Scientist: What is the target, and where does the binder sit?

Colleague: It is a bacterial stage 0 sporulation protein A homolog, or one domain of it. The site spans an acidic helix and neighbouring strands and loops. The structures and binding effects here are computed, so they are plausible estimates rather than measurements.

Scientist: The target sequence is: MKVLNFEDSVYKANAIRKVLNQCGVAKIELVSNVEDGLQMLKNAEDAGAPFDLIITDMHYPMKQGAVSDTEAGEKLVQLLQEQGKQTKVIVCSSRNMKLPGVYGCIWYSEISDWEEELCDLVREMEKNR

The starting minibinder, 63 residues long, is: SRERYRALVYEWFYMKYERYKNRDKEKGKLLVRRMYEKLKKRDPEYEEEIEEVYEEIKRLIER

Predicted complex (target, then binder):
Amino acid sequence: MKVLNFEDSVYKANAIRKVLNQCGVAKIELVSNVEDGLQMLKNAEDAGAPFDLIITDMHYPMKQGAVSDTEAGEKLVQLLQEQGKQTKVIVCSSRNMKLPGVYGCIWYSEISDWEEELCDLVREMEKNR
Amino acid sequence: SRERYRALVYEWFYMKYERYKNRDKEKGKLLVRRMYEKLKKRDPEYEEEIEEVYEEIKRLIER
């Protein structure tokens, strides 16, 4: 399983990486904005090694050097859907929220056991591959 | 306010249960219980509200 994480917080990106490593996922790339992430997705497809899973926050820049956009994660999901992309998306947000069309939403909070939920979703995806 | 807090806790428990109810119902119950225990430690001044909501959610998920 190969994961692309859209996240501009180094602390949160490291926390997600640790959880993924603990549940058996080693191939994790990090990107901090929509534009670079879309390019990485395209490059991986062109190389015949597409990403299987996107994990995204909601708040990060649309492009390098831009201010953080509170809707970047929603915009990413919408762009992927418009392009007919089948890549699974998990939202991991400090807001306890739902977003239509994604594989799952994880509330990133100390009281939510978000680590176990992320592993449950990943294992479910691995089982259904 | 205590009313606002109560509504938030209800939402938090309910959404956790909703996430699991069609995937692994017993895991959902376990995670809601863990959230309840963590909230009592974090917000002891709201223990009554946490207890009331937890009992309400348990009745809902046991039907």

The first round is Gly28Ala, at a position in the binder's second helix with no steady target contact. Is predicted binding worse or better?

Colleague: Much worse. Alanine makes no steady contact either, and binder Tyr20 stops resting against target Glu117. The added methyl may crowd the binder's own fold, but the contacts don't establish a cause.

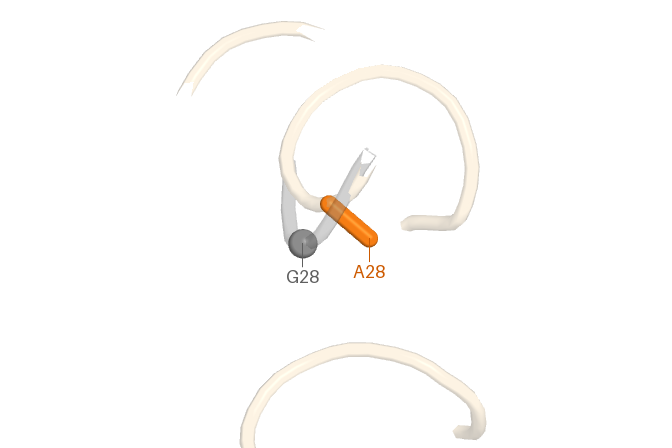
Gly28Ala, with no target residue near enough to draw; close-ups show old side chains in gray, new ones in orange and target residues in blue. Only one of the repeated predictions is pictured each time, with dashes for its possible hydrogen bonds; the text counts only contacts that most of the models share.

Scientist: Binder Lys16, in the first helix, touches target Ser112, hydrogen-bonds to its backbone and forms a salt bridge with Glu117. Is Lys16Arg an improvement over the current lead?

Colleague: No, it's predicted to be on par, so lysine stays. Arginine keeps the bridge and trades Ser112 for a hydrogen bond to target Asn96. Elsewhere, binder Glu18 pairs with target Lys98, while binder Tyr20 and Lys38 lose contacts. Gains and losses may cancel.

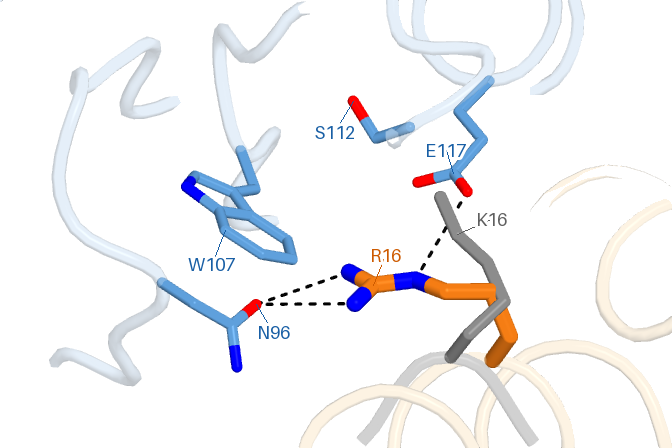
Lys16Arg with target Asn96, Trp107, Ser112 and Glu117.

Scientist: Next come Glu18Arg, Leu31Tyr and Lys38Phe together. Glu18 grazes target Lys98, and Leu31 lies against target Asp113. Lys38 touches target Ile111, pairs with Asp113 and bonds to the Glu110 backbone. Does this combination gain affinity?

Colleague: No, predicted affinity falls sharply, and no reliable bound arrangement emerges. Losing Lys38's polar contacts could contribute, but the edits can't be separated.

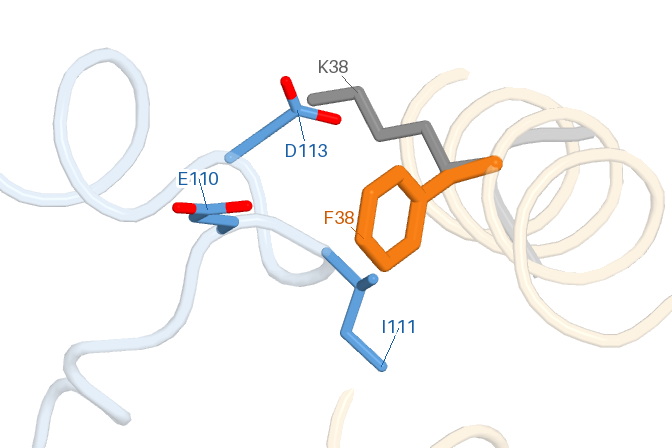
Lys38Phe, overlaid on the earlier design's pose, with target Glu110, Ile111 and Asp113.

Scientist: In which direction does Lys38Arg alone, replacing that same lysine, push binding?

Colleague: Downward, in the prediction. Arginine retains target Ile111 and Asp113 but loses the backbone bond, and binder Arg42 leaves Ile111. Side-chain shape seems to matter here as well as charge.

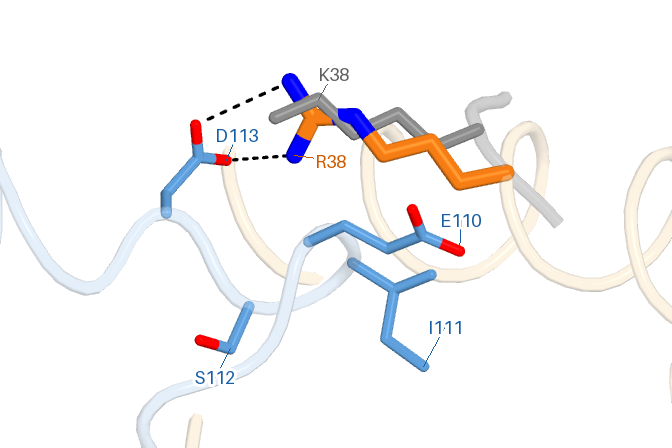
Lys38Arg with target Glu110, Ile111, Ser112 and Asp113.

Scientist: Binder Met35 nestles against target Trp107, Ile111 and Ser112. Would you expect Met35Ala to help engagement?

Colleague: No, I'd expect it to hinder engagement badly. The binder can't be placed with confidence. Alanine is probably too short to cover this largely hydrophobic patch.

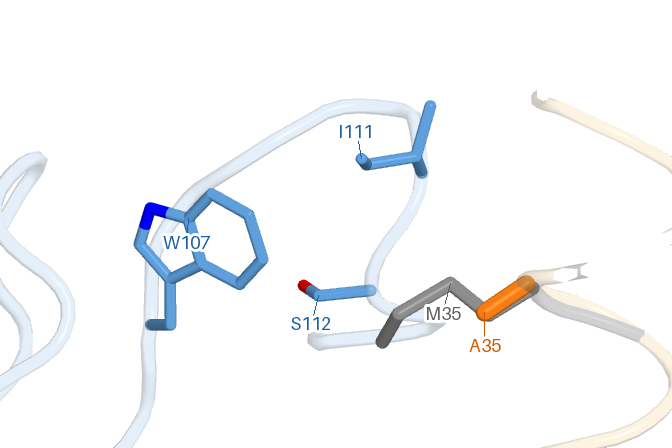
Met35Ala, overlaid on the earlier design's pose, with target Trp107, Ile111 and Ser112.

Scientist: Binder Arg42 also leans on target Ile111. Is binding worse or better with Arg42Glu?

Colleague: Far worse, as modelled, with no dependable placement. Glutamate offers a shorter nonpolar stretch, and its negative charge may be repelled by this acidic site.

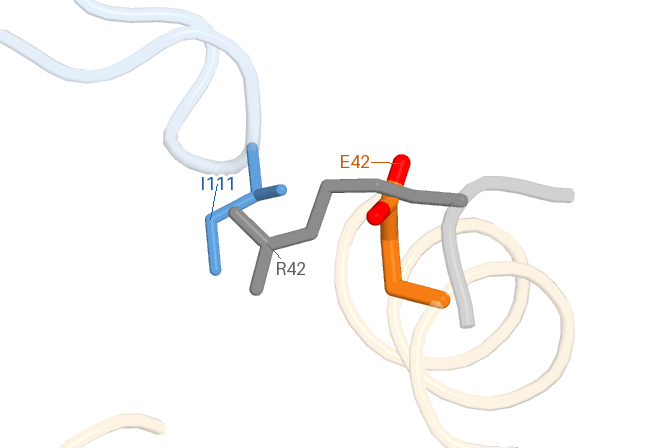
Arg42Glu with target Ile111.

Scientist: Binder Arg19 only brushes target Glu117. Does Arg19Tyr improve on the current lead?

Colleague: No, it's predicted to be a large step backward. Tyrosine lies against target Glu117 and Leu121, while binder Tyr20 loses Glu117. The new packing may not repay the loss of a positive charge beside an acidic helix.

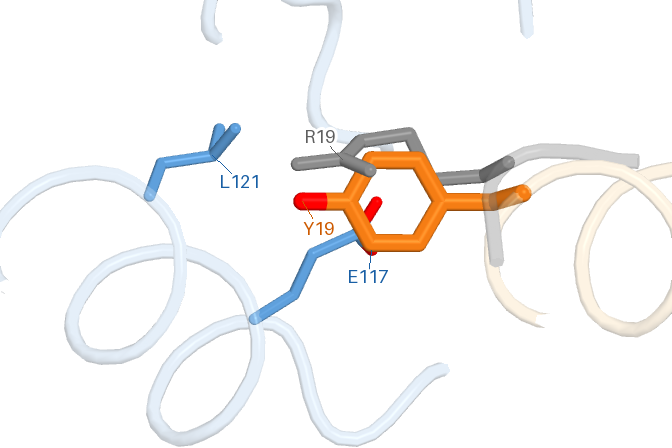
Arg19Tyr with target Glu117 and Leu121.

Scientist: Binder Trp12 sits against target Trp107 and Ile111. Is Trp12Phe a gain-of-affinity edit?

Colleague: No, it greatly reduces computed affinity. Phenylalanine touches target Asn96 and Trp107 but misses Ile111. Binder Met15 also loses target Met97, and binder Met35 loses Trp107. The larger ring system may span the patch and support the packing around it.

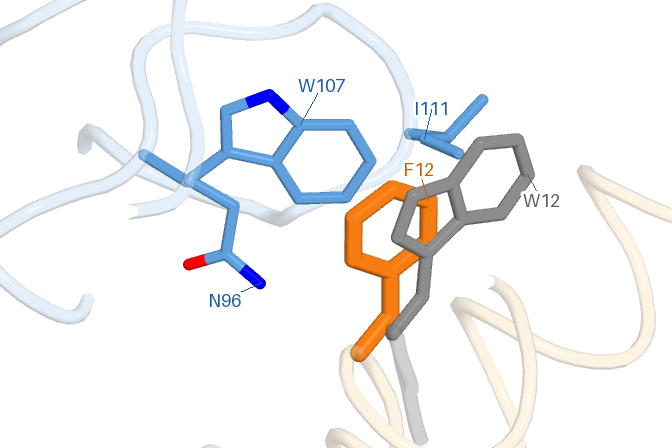
Trp12Phe with target Asn96, Trp107 and Ile111.

Scientist: The next round combines Met15Gln, Arg19Trp and Met35Phe. Met15 covers target Asn96, Met97 and Lys98, Arg19 skims Glu117, and Met35 meets Trp107, Ile111 and Ser112. Which way does binding move?

Colleague: Steeply downward, by prediction. Gln15 bonds to target Asn96 and touches Lys98, Trp19 reaches target Asp120, Leu121 and Glu124, and Phe35 keeps Trp107 and Ile111. Binder Trp12 and Leu39 both leave Ile111, so added bulk may shift the interface, though no single edit can be blamed.

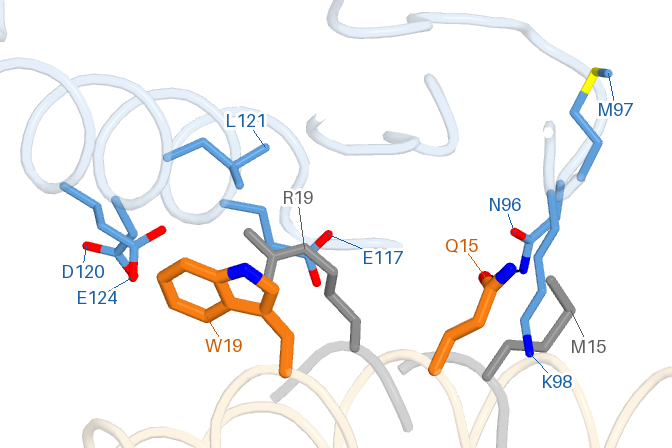
Arg19Trp and Met15Gln with target Asn96, Met97, Lys98, Asp120, Leu121 and Glu124.

Scientist: Binder Arg34 forms a salt bridge with target Glu116. Should Arg34Ala help the binder engage?

Colleague: No, it's expected to be a severe hindrance. Alanine merely grazes target Asp113 and cannot pair with Glu116, which suggests that the bridge is valuable.

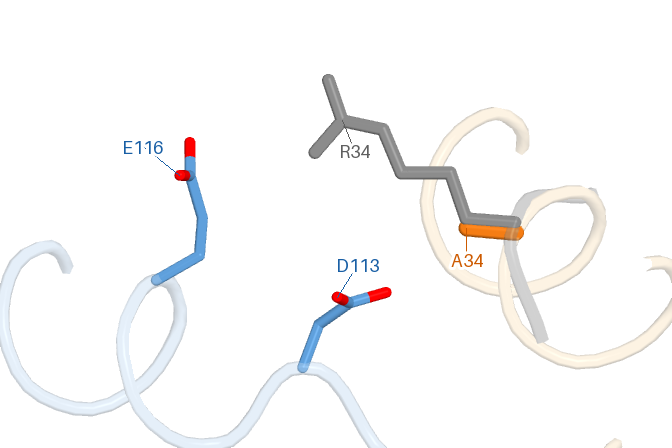
Arg34Ala with target Asp113 and Glu116.

Scientist: Now take Lys16Asn, Met35Ile and Lys38Tyr. Between them, the old residues contact target Trp107, Glu117 and the loop from Glu110 to Asp113. Is binding worse or better?

Colleague: Predicted binding is much worse, so the starting design remains the current lead. There is no trustworthy bound structure to inspect. Changing so much of the grip on one loop may dislodge it, but each edit's share is unknown.

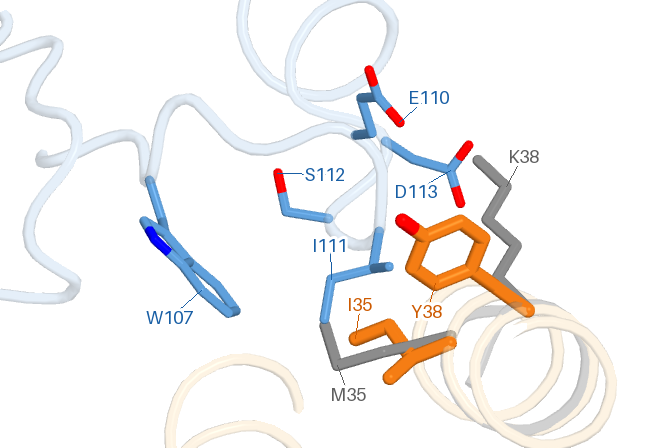
Lys38Tyr and Met35Ile, overlaid on the earlier design's pose, with target Trp107 and Glu110 through Asp113.

Scientist: Lys16Gln alone replaces the lysine that contacts target Ser112 and Glu117. Is that an improvement?

Colleague: Yes, a predicted improvement, and it becomes the current lead. Glutamine gives up Ser112 and hydrogen-bonds to Glu117. Binder Arg23 now touches target Leu121, binder Leu31 reaches Glu117, and binder Lys38 moves its backbone bond from target Glu110 to Ser112. Being shorter than lysine or arginine, glutamine may let its neighbours settle closer.

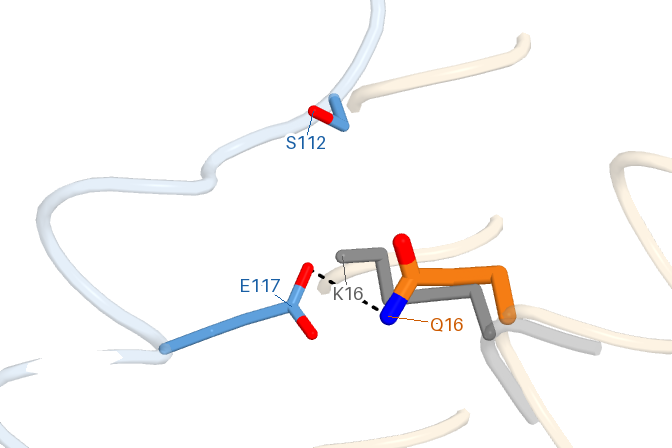
Lys16Gln with target Ser112 and Glu117.

Scientist: On that background come Tyr20Trp, Leu31Tyr and Leu39Ile. Tyr20 touches target Glu117 and hydrogen-bonds to Asp120, Leu31 meets target Asp113 and Glu117, and Leu39 rests on target Ile111. Is there a gain in affinity?

Colleague: Yes, modelled affinity improves, and all three join the current lead. Trp20 bonds to Glu117 and lies across it, Asp120 and Leu121. Tyr31 keeps leucine's contacts, adds target Glu116 and bonds to Asp120, while Ile39 holds Ile111. Binder Lys27 loses Glu116. Large rings with hydrogen-bond donors plausibly suit this acidic helix, but the credit belongs to the set.

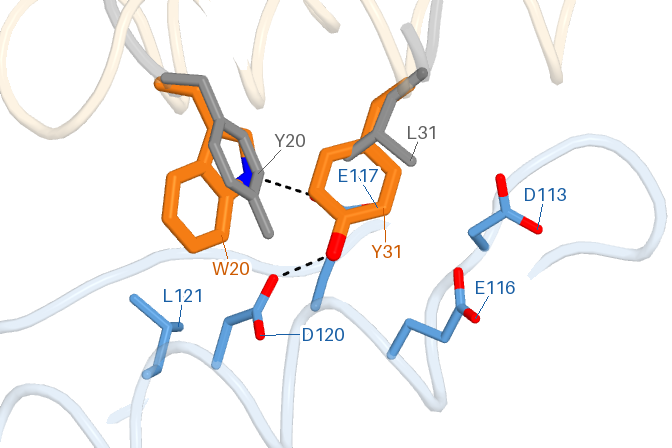
Tyr20Trp and Leu31Tyr with target Asp113, Glu116, Glu117, Asp120 and Leu121.

Scientist: Binder Lys38 now touches target Ile111, bonds to the Ser112 backbone and pairs with Asp113. In which direction does Lys38Glu push binding?

Colleague: Sharply downward in the prediction, leaving the binder's position uncertain. Glutamate cannot donate that hydrogen bond and probably repels Asp113.

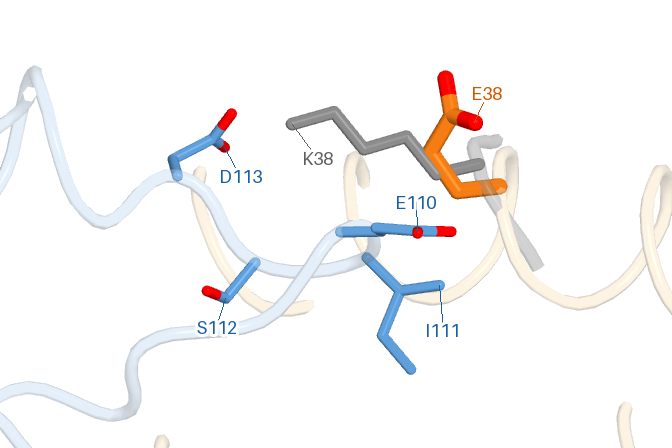
Lys38Glu with target Glu110, Ile111, Ser112 and Asp113.

Scientist: Consider Gln16Lys, Lys27His and Arg34Tyr. Gln16 bonds to target Glu117, Lys27 pairs with target Asp120, and Arg34 bridges to target Glu116 while touching Asp113. Would you expect these to help?

Colleague: No, I'd expect much weaker engagement, and no convincing complex appears. Undoing the glutamine edit and removing salt-bridging residues could both contribute.

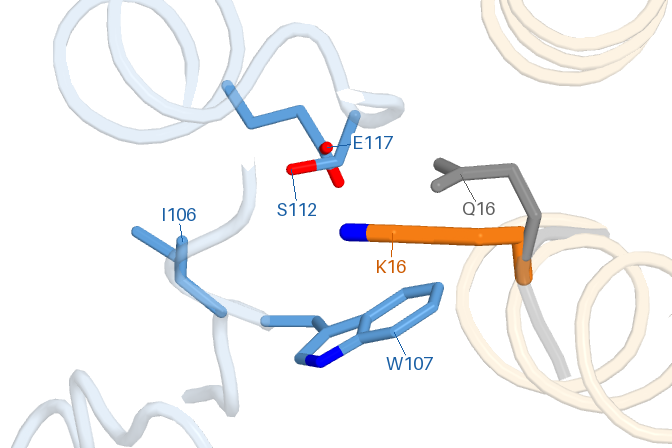
Gln16Lys, overlaid on the earlier design's pose, with target Ile106, Trp107, Ser112 and Glu117.

Scientist: Binder Met35 still contacts target Trp107, Ile111 and Ser112. Is binding worse or better with Met35Phe alone?

Colleague: Worse, as computed. The ring keeps Trp107 and Ile111 but loses Ser112, and binder Ile39 comes off Ile111. Flexible methionine probably fits this surface better than a rigid ring does.

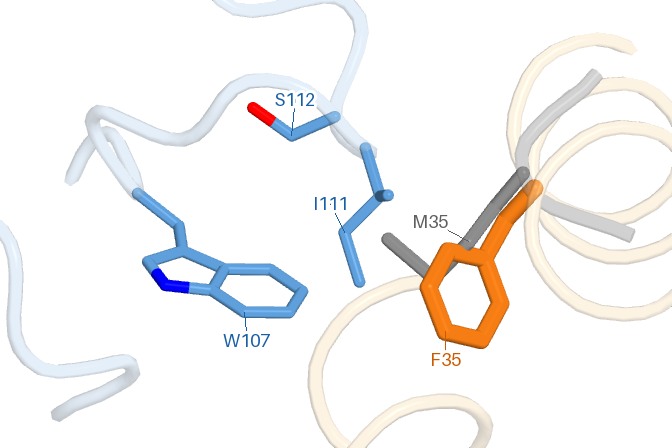
Met35Phe with target Trp107, Ile111 and Ser112.

Scientist: This round combines Glu11Ile, Glu18Lys and Lys27Leu. In the current lead, Glu11 scarcely reaches target Asn96, Glu18 pairs with target Lys98, and Lys27 with target Asp120. Is the variant an improvement?

Colleague: No, it's a predicted step backward. Ile11 stays marginal, Lys18 touches Lys98 with a like charge, and Leu27 only brushes Asp120. Binder Arg19 also loses the bridge it makes to target Glu117 in the current lead. Lost charge pairing is a likely cause, though no edit is isolated.

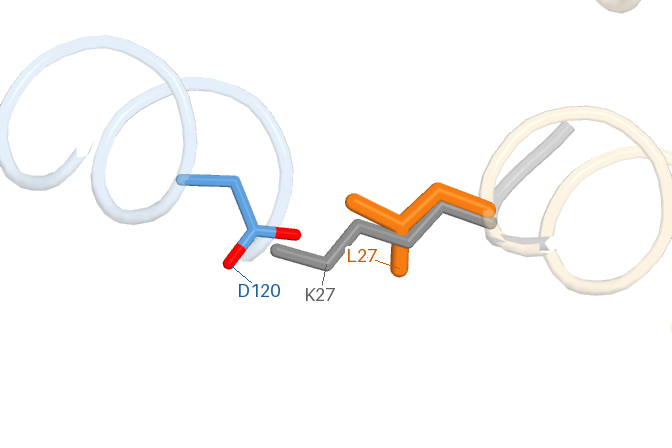
Lys27Leu with target Asp120.

Scientist: Which design comes out best overall?

Colleague: The one carrying Lys16Gln, Tyr20Trp, Leu31Tyr and Leu39Ile. It is predicted to bind far better than the start, with a confidently modelled interface.

Its sequence is: SRERYRALVYEWFYMQYERWKNRDKEKGKLYVRRMYEKIKKRDPEYEEEIEEVYEEIKRLIER

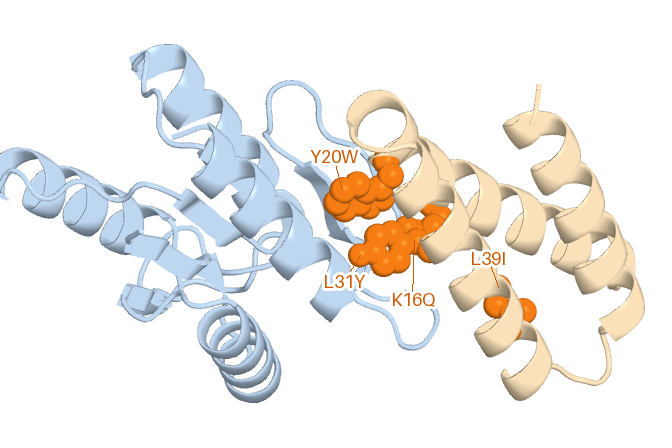
The whole final complex, with the target pale blue, the binder pale orange and side chains that differ from the start as orange spheres.

Scientist: So what does this target want from a binder?

Colleague: The predictions favor well-fitted hydrophobic cover for target Trp107 and Ile111. That means a broad tryptophan at binder position 12 and a flexible methionine at 35, with Ile39 and Arg42 alongside and Met15 over the neighbouring target loop.

Along the acidic helix, they favor hydrogen-bond donors: glutamine at binder position 16, and the aromatic Trp20 and Tyr31, whose benefit appears only as a set with Ile39. They also favor complementary charges, particularly binder Arg34 with target Glu116 and binder Lys38 with target Asp113. Binder Glu18, Arg19, Arg23 and Lys27 supply further salt bridges.

They disfavor shrinking binder positions 12, 34 or 35, putting acids at 38 or 42, and placing rings at 19 or 35. Even mild-looking edits, such as arginine for Lys38 or alanine for Gly28, are predicted to weaken binding.